# A minibinder for the KEOPS complex Cgi121-like subunit

An exposed leucine on a helix marks this site on the KEOPS complex Cgi121-like subunit. Other nonpolar side chains lie near it, bordered by acidic residues and arginines.

Target sequence: MELLEGRLEIDEIDAFVATLGEIGTRHGVTVQAFDSRYVADRRHIARAVEFADRAIKRGENVARDRAVEILLYAAGRRQIDRALEMGVGEGEHRAVVLVDGAHDGNESAALEELTALDAVVEEDSTLETQAPETLCDFFDITDAERAATDAPLSALVHERVALLEVEK

Starting binder, 80 residues: SNNGGPIPDELRHYLIAILAHMVLQGAPDQDIQDILEDYAKNQLEEIIQELEDKIEKVTDPAFRAAYIRILKIAIKVKNQ

This is the structural model for those sequences.
């Protein structure tokens, strides 16, 4: 699993999504873009991939597209409409772009091609800074819940992702 | 709640991009229908309108065919 962190400028979302899919097919990997405000850390995405792959293996997946299934788990949601909020759109985004080949595929070649896209205007450490208000609002994490634990906010987000797996 | 999230038009644009990509990759109609039934029952009129607008403006014949296929499925779901 590789993550490209940076600033994207997306002219047309349809063409961008198709380009990510074509790069993914060429290199035997899955590519998925996230708005970095909705990503707690690297482990958040790694857990989403793990749960999505387990659901697909068991025939318990909501979506047949691996990239879409990963998006659903990363959002901790069964409904695509709420999961779309953590994706990208037209315009400027600070983003995290997942590249994952599971057991196979050339993640390094895919990452190199992604980095060279015109839409990638700057590489930046987008995961160094959390957006705690966005994370709490999106994952339904209350002030009372945060006050009740010494665990970091990222651990509460990981729990929300894990709860989707249990609530099936 | 999701009330502080992105503008609904932005979500609809991204949803249509995902569906078009799935069609271009050869997804069966049932996969498209499942997503439209899950997401969009109360917004299918807006999805249909945006697809009609995209079909009118798009120059790539593969994308045009994908939007027409999604539009037919969306009309089917709306009429259920």
């Amino acid at each position: 699993m590789e993550l490209l962190e940076g600033r994207l400028e997306i002219d047309e979302i349809d063409a961008f999504v198709a380009t990510l899919g074509e790069i993914g097919t060429r290199h035997g990997v899955t590519v998925q873009a996230f708005d970095s405000r909705y990503v707690a850390d690297r482990r958040h995405i790694a857990r989403a991939v793990e749960f999505a792959d387990r659901a697909i293996k068991r025939g318990e997946n909501v979506a047949r597209d691996r990239a879409v299934e990963i998006l659903l788990y990363a959002a901790g949601r069964r409904q695509i409409d709420r999961a779309l909020e953590m994706g990208v759109g037209e315009g400027e985004h600070r983003a995290v772009v997942l590249v994952d080949g599971a057991h196979d595929g050339n993640e390094s070649a895919a990452l190199e091609e992604l980095t060279a896209l015109d839409a990638v205007v700057e590489e930046d450490s987008t995961l160094e800074t959390q957006a705690p208000e966005t994370l709490c609002d999106f994952f339904d994490i209350t002030d009372a819940e945060r006050a009740a634990t010494d665990a970091p906010l990222s651990a509460l987000v990981h729990e929300r992702v894990a709860l989707l797996e249990v609530e099936k | 709640s999701n009330n502080g999230g992105p503008i609904p038009d932005e979500l609809r644009h991204y949803l249509i991009a995902i569906l078009a990509h799935m069609v271009l990759q050869g997804a069966p109609d049932q996969d498209i229908q499942d997503i439209l039934e899950d997401y969009a029952k109360n917004q299918l009129e807006e999805i249909i309108q945006e697809l009609e607008d995209k079909i009118e403006k798009v120059t790539d014949p593969a994308f045009r065919a994908a939007y027409i296929r999604i539009l037919k499925i969306a009309i089917k779901v709306k009429n259920q």

That leucine is target L84, and the binder's first helix lies across it. Every structure and effect on binding described here comes from a computational prediction, with nothing measured. Each step changes the working design, the best binder so far, and is compared with it.

## Contacts around target R64, L84 and D14

The first step is D31A, in the binder's second helix, where D31 forms a salt bridge with target R64. Predicted affinity falls sharply, and D31 stays. The variant cannot be placed reliably on the target, which suggests that the charge pair helps hold the binder in position.

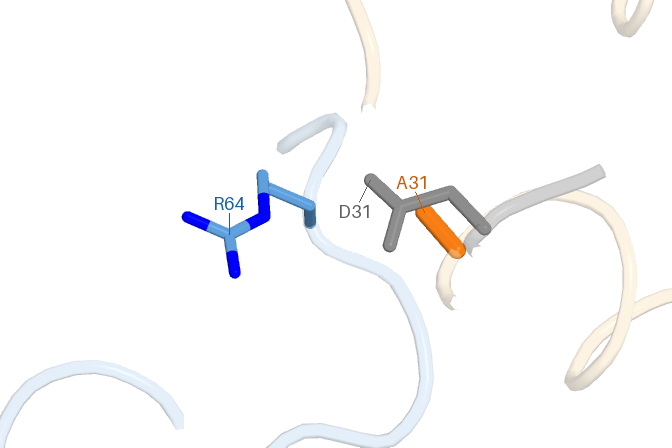
D31A beside target R64, with the old side chain in gray, the new one in orange and target residues in blue. In every panel, a dashed line is a polar contact in that particular model; the text counts only contacts that most of the models share.

Next comes L15Q, in the first helix, where binder L15 rests against target L84. The calculation strongly disfavors it, so the leucine remains. No dependable complex emerges, probably because a polar amide is a poor partner for this nonpolar surface.

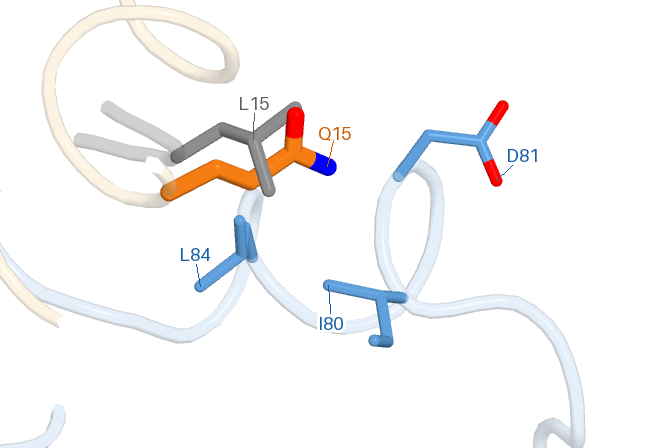
L15Q with target I80, D81 and L84.

N2I/Y67H alters a loop asparagine that only grazes target R82 and a fourth-helix tyrosine that hydrogen-bonds to target D14. Predicted affinity decreases greatly, and both changes are dropped. The binding geometry becomes uncertain. Losing the tyrosine's hydrogen bond is a plausible cause, but this step cannot separate the two changes.

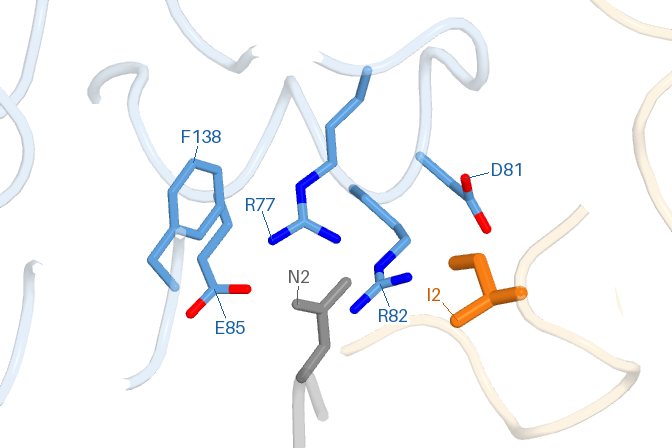
N2I, with the variant laid onto the earlier design's pose, near target D81, R82 and E85.

## The start of the first helix

L11Q replaces a binder leucine lying against target L84 and E85. Predicted affinity rises, and Q11 enters the working design. The glutamine touches the same residues, while binder E10 gains a contact with target G89. The contacts give no clear explanation, though an amide may suit a position beside a charged glutamate better than leucine does.

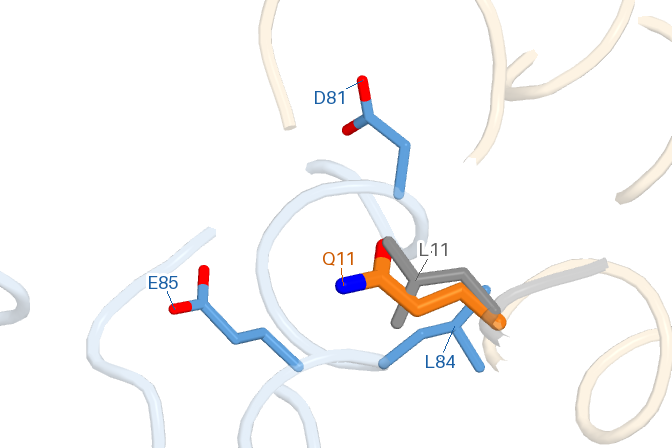
L11Q with target D81, L84 and E85.

E10K reverses the charge of the binder residue now touching target G89. The change is computed to be favorable and is carried forward. K10 keeps that contact and hydrogen-bonds to the backbone of target E85 and G87, while binder I35 meets target I80. Lysine can donate hydrogen bonds to backbone carbonyls and glutamate cannot, which likely explains the gain.

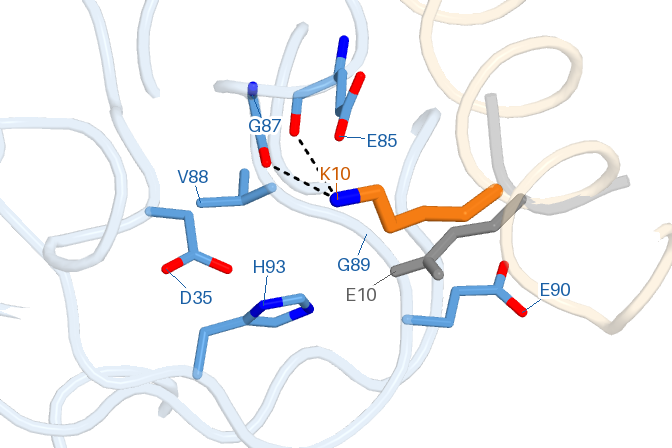
E10K with target E85, G87, V88 and G89.

## The middle of the first helix and the N-terminal loop

A17V enlarges a binder alanine that sits against target I13, D14 and V17. Predicted affinity falls steeply, and alanine is retained. The model finds no convincing placement for the variant. The helices probably approach too closely here to admit a branched side chain.

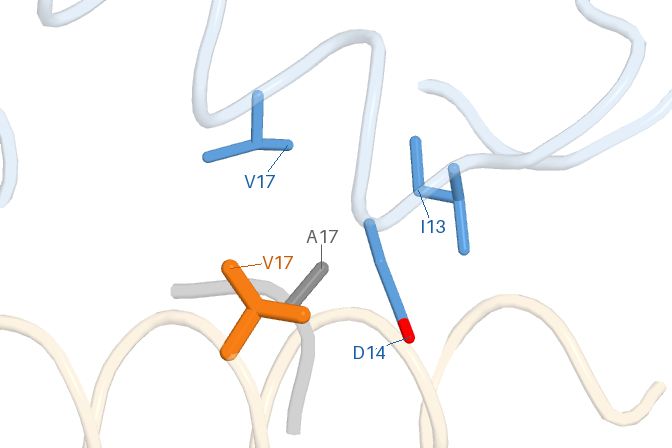
A17V facing target I13, D14 and V17.

N2H returns to the binder's loop, where N2 has no consistent target contact. Predicted affinity is essentially unchanged, so the working design keeps N2. The histidine reaches target R82 and binder D38 touches target Q79, but these contacts appear to add little.

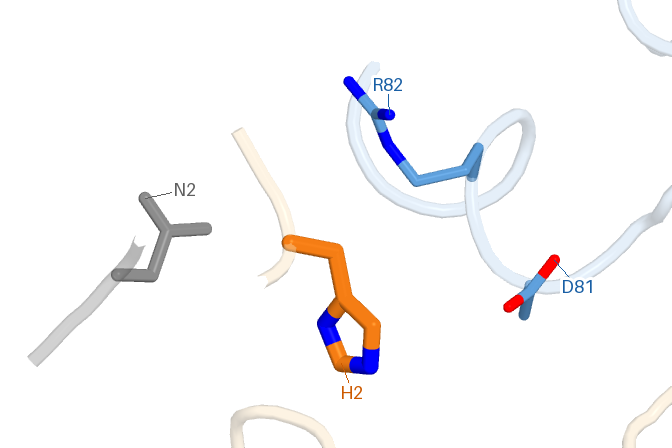
N2H near target D81 and R82, with the old binder laid onto the new pose.

A17R puts a long, positive side chain in place of the alanine beside target I13, D14 and V17. It is heavily disfavored by the calculation and is discarded. No reliable bound structure results. Although arginine could in principle pair with target D14, lack of room seems to dominate, as with valine.

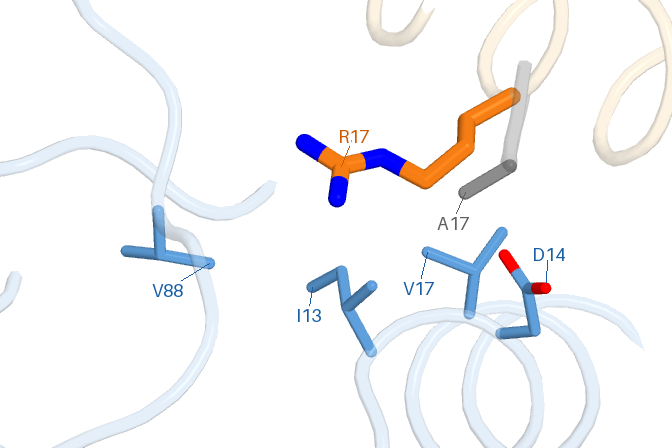
A17R with target I13, D14, V17 and V88.

One turn along, H21R replaces a binder histidine touching target V17 and G21. Predicted affinity increases greatly, and R21 joins the working design. Arginine keeps those contacts, adds target A18 and forms a salt bridge with target D65. Binder Q25 also hydrogen-bonds to the backbone of target G21, and binder F63 touches target A18. The likely advantage is a side chain that lies along the target helix and delivers a positive charge to the aspartate beyond.

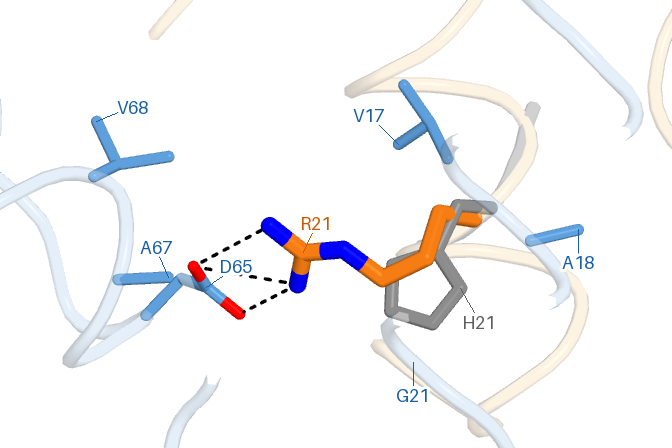
H21R with target V17, A18, G21 and D65.

## The surfaces around target I80 and V17

D38I, in the second helix, replaces a binder aspartate that hydrogen-bonds to the backbone of target I80. Predicted affinity holds about level, and D38 stays. Isoleucine contacts target V62, L72 and I80, with a backbone-to-backbone hydrogen bond to I80, while binder I7 meets target D81. The added nonpolar contact may merely offset what the aspartate provides.

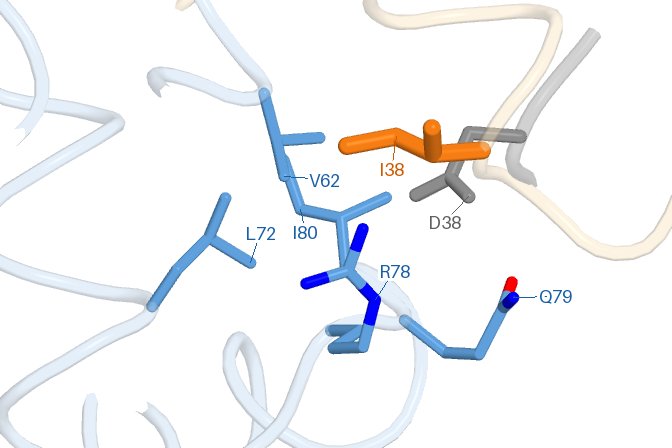
D38I among target V62, L72, Q79 and I80.

Y14F/Y39F removes the hydroxyl from two binder tyrosines. Y14 lies against target I13, V17, L84 and G87 and hydrogen-bonds to target Q32, while Y39 touches target I80 and D81. The pair is favored by the calculation, and both changes are kept. F14 gives up the hydrogen bond, retains the other contacts and adds target V88, while F39 keeps the same partners. A plain ring may better suit the largely nonpolar pocket around F14, but neither change is tested alone.

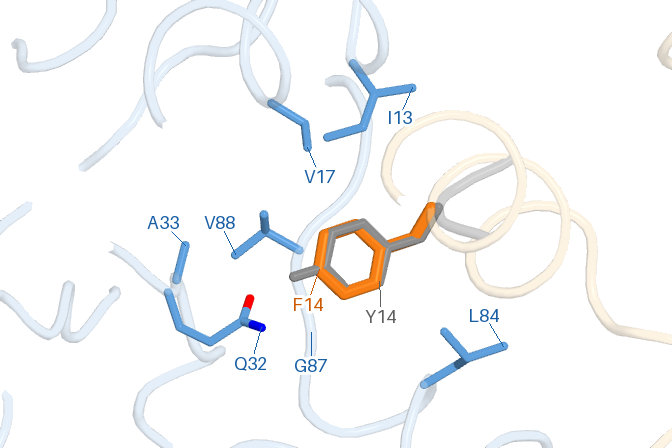
Y14F with target I13, V17, Q32, L84, G87 and V88.

L24M changes a first-helix leucine that only brushes target A18. The calculation shows no real preference, and L24 remains. Methionine makes equally marginal contact, so this position probably lies too near the edge for the swap to matter.

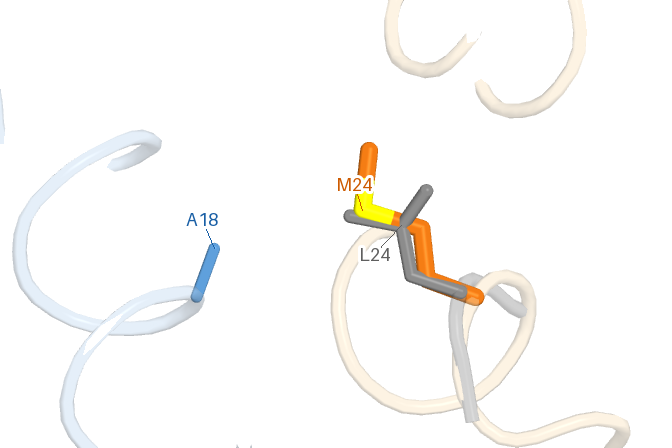
L24M beside target A18.

L15Y/R21E alters both the binder leucine on target L84 and the arginine that runs along target V17, A18 and G21 to D65. Predicted affinity decreases sharply, and neither change is adopted. Y15 touches target I80 and L84, and binder Y67 loses its packing against target D14. E21 keeps the helix contacts but brings a negative charge close to target D65. Repulsion is a likely contributor, although the bulkier tyrosine may share the blame.

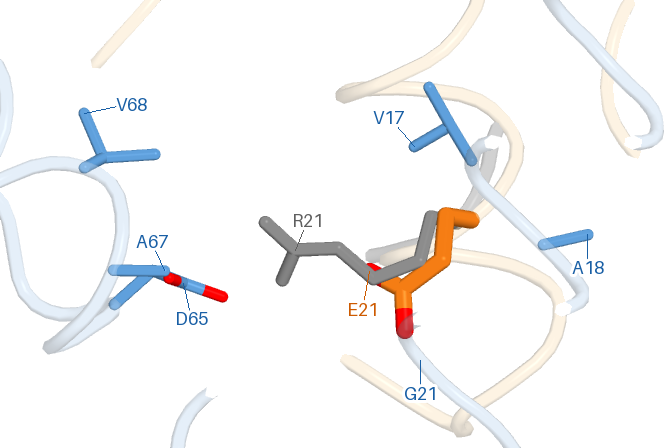
R21E with target V17, A18, G21 and D65.

R21K/I35L swaps the same salt-bridging arginine, along with a second-helix isoleucine that contacts target V68 and I80. Predicted affinity stays about the same, leaving the working design as it is. Both new side chains keep their predecessors' partners, including the salt bridge to target D65, and binder L15 gains target I80. Preserving charge at one position and nonpolar character at the other appears sufficient, at least in combination.

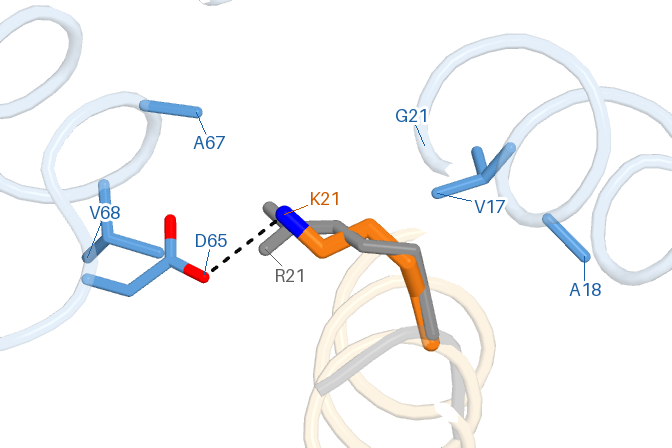
R21K with target V17, A18, G21, D65 and V68.

A17Y introduces an aromatic ring where the binder's alanine meets target I13, D14 and V17. It is computed to be highly unfavorable and is set aside. Of those partners, tyrosine keeps only V17. Binder F14 also loses target I13 and V17, and binder R21 loses target V17. The ring seems to wedge the helices apart, consistent with the size limit suggested by valine and arginine.

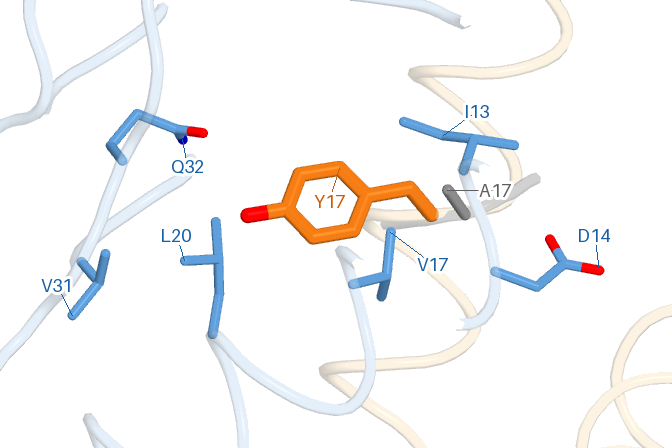
A17Y with target I13, D14, V17, L20, V31 and Q32.

## The whole interface

The best design overall carries E10K/L11Q/Y14F/H21R/Y39F. Its predicted affinity is far above that of the start, and its interface is modelled with confidence.

Final sequence: SNNGGPIPDKQRHFLIAILARMVLQGAPDQDIQDILEDFAKNQLEEIIQELEDKIEKVTDPAFRAAYIRILKIAIKVKNQ

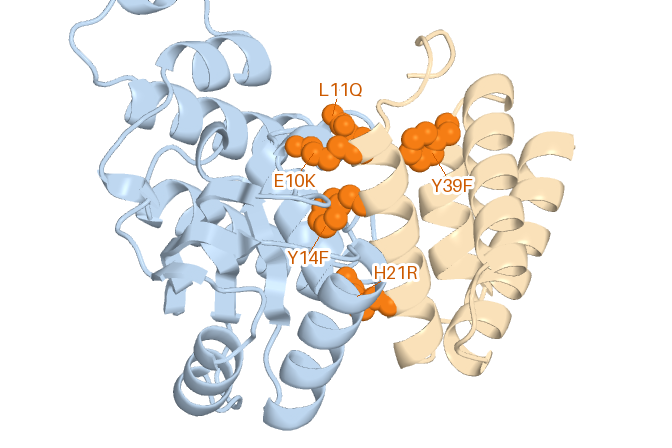
The final complex, with the target in pale blue, the binder in pale orange and side chains that differ from the start as orange spheres.

The predictions favor a first helix with a closely fitted nonpolar face: an aromatic ring at binder position 14 between target I13, V17 and L84, leucine at 15 against target L84, and a small alanine at 17. Nonpolar residues at binder positions 35 and 39 cover target I80.

Around that core, they favor complementary polar groups: lysine at binder position 10 for the backbone of target E85 and G87, glutamine at 11, a long positive side chain at 21 for target D65, and aspartate at 31 for target R64. Binder K54 and Y67 engage target D14, though neither is tested alone.

The changes to avoid, on these predictions, are added bulk at binder position 17, a polar amide at 15, loss of the acid at 31 and, probably, a negative charge at 21. Extra contacts from positions 2 and 38 bring no clear gain in predicted affinity.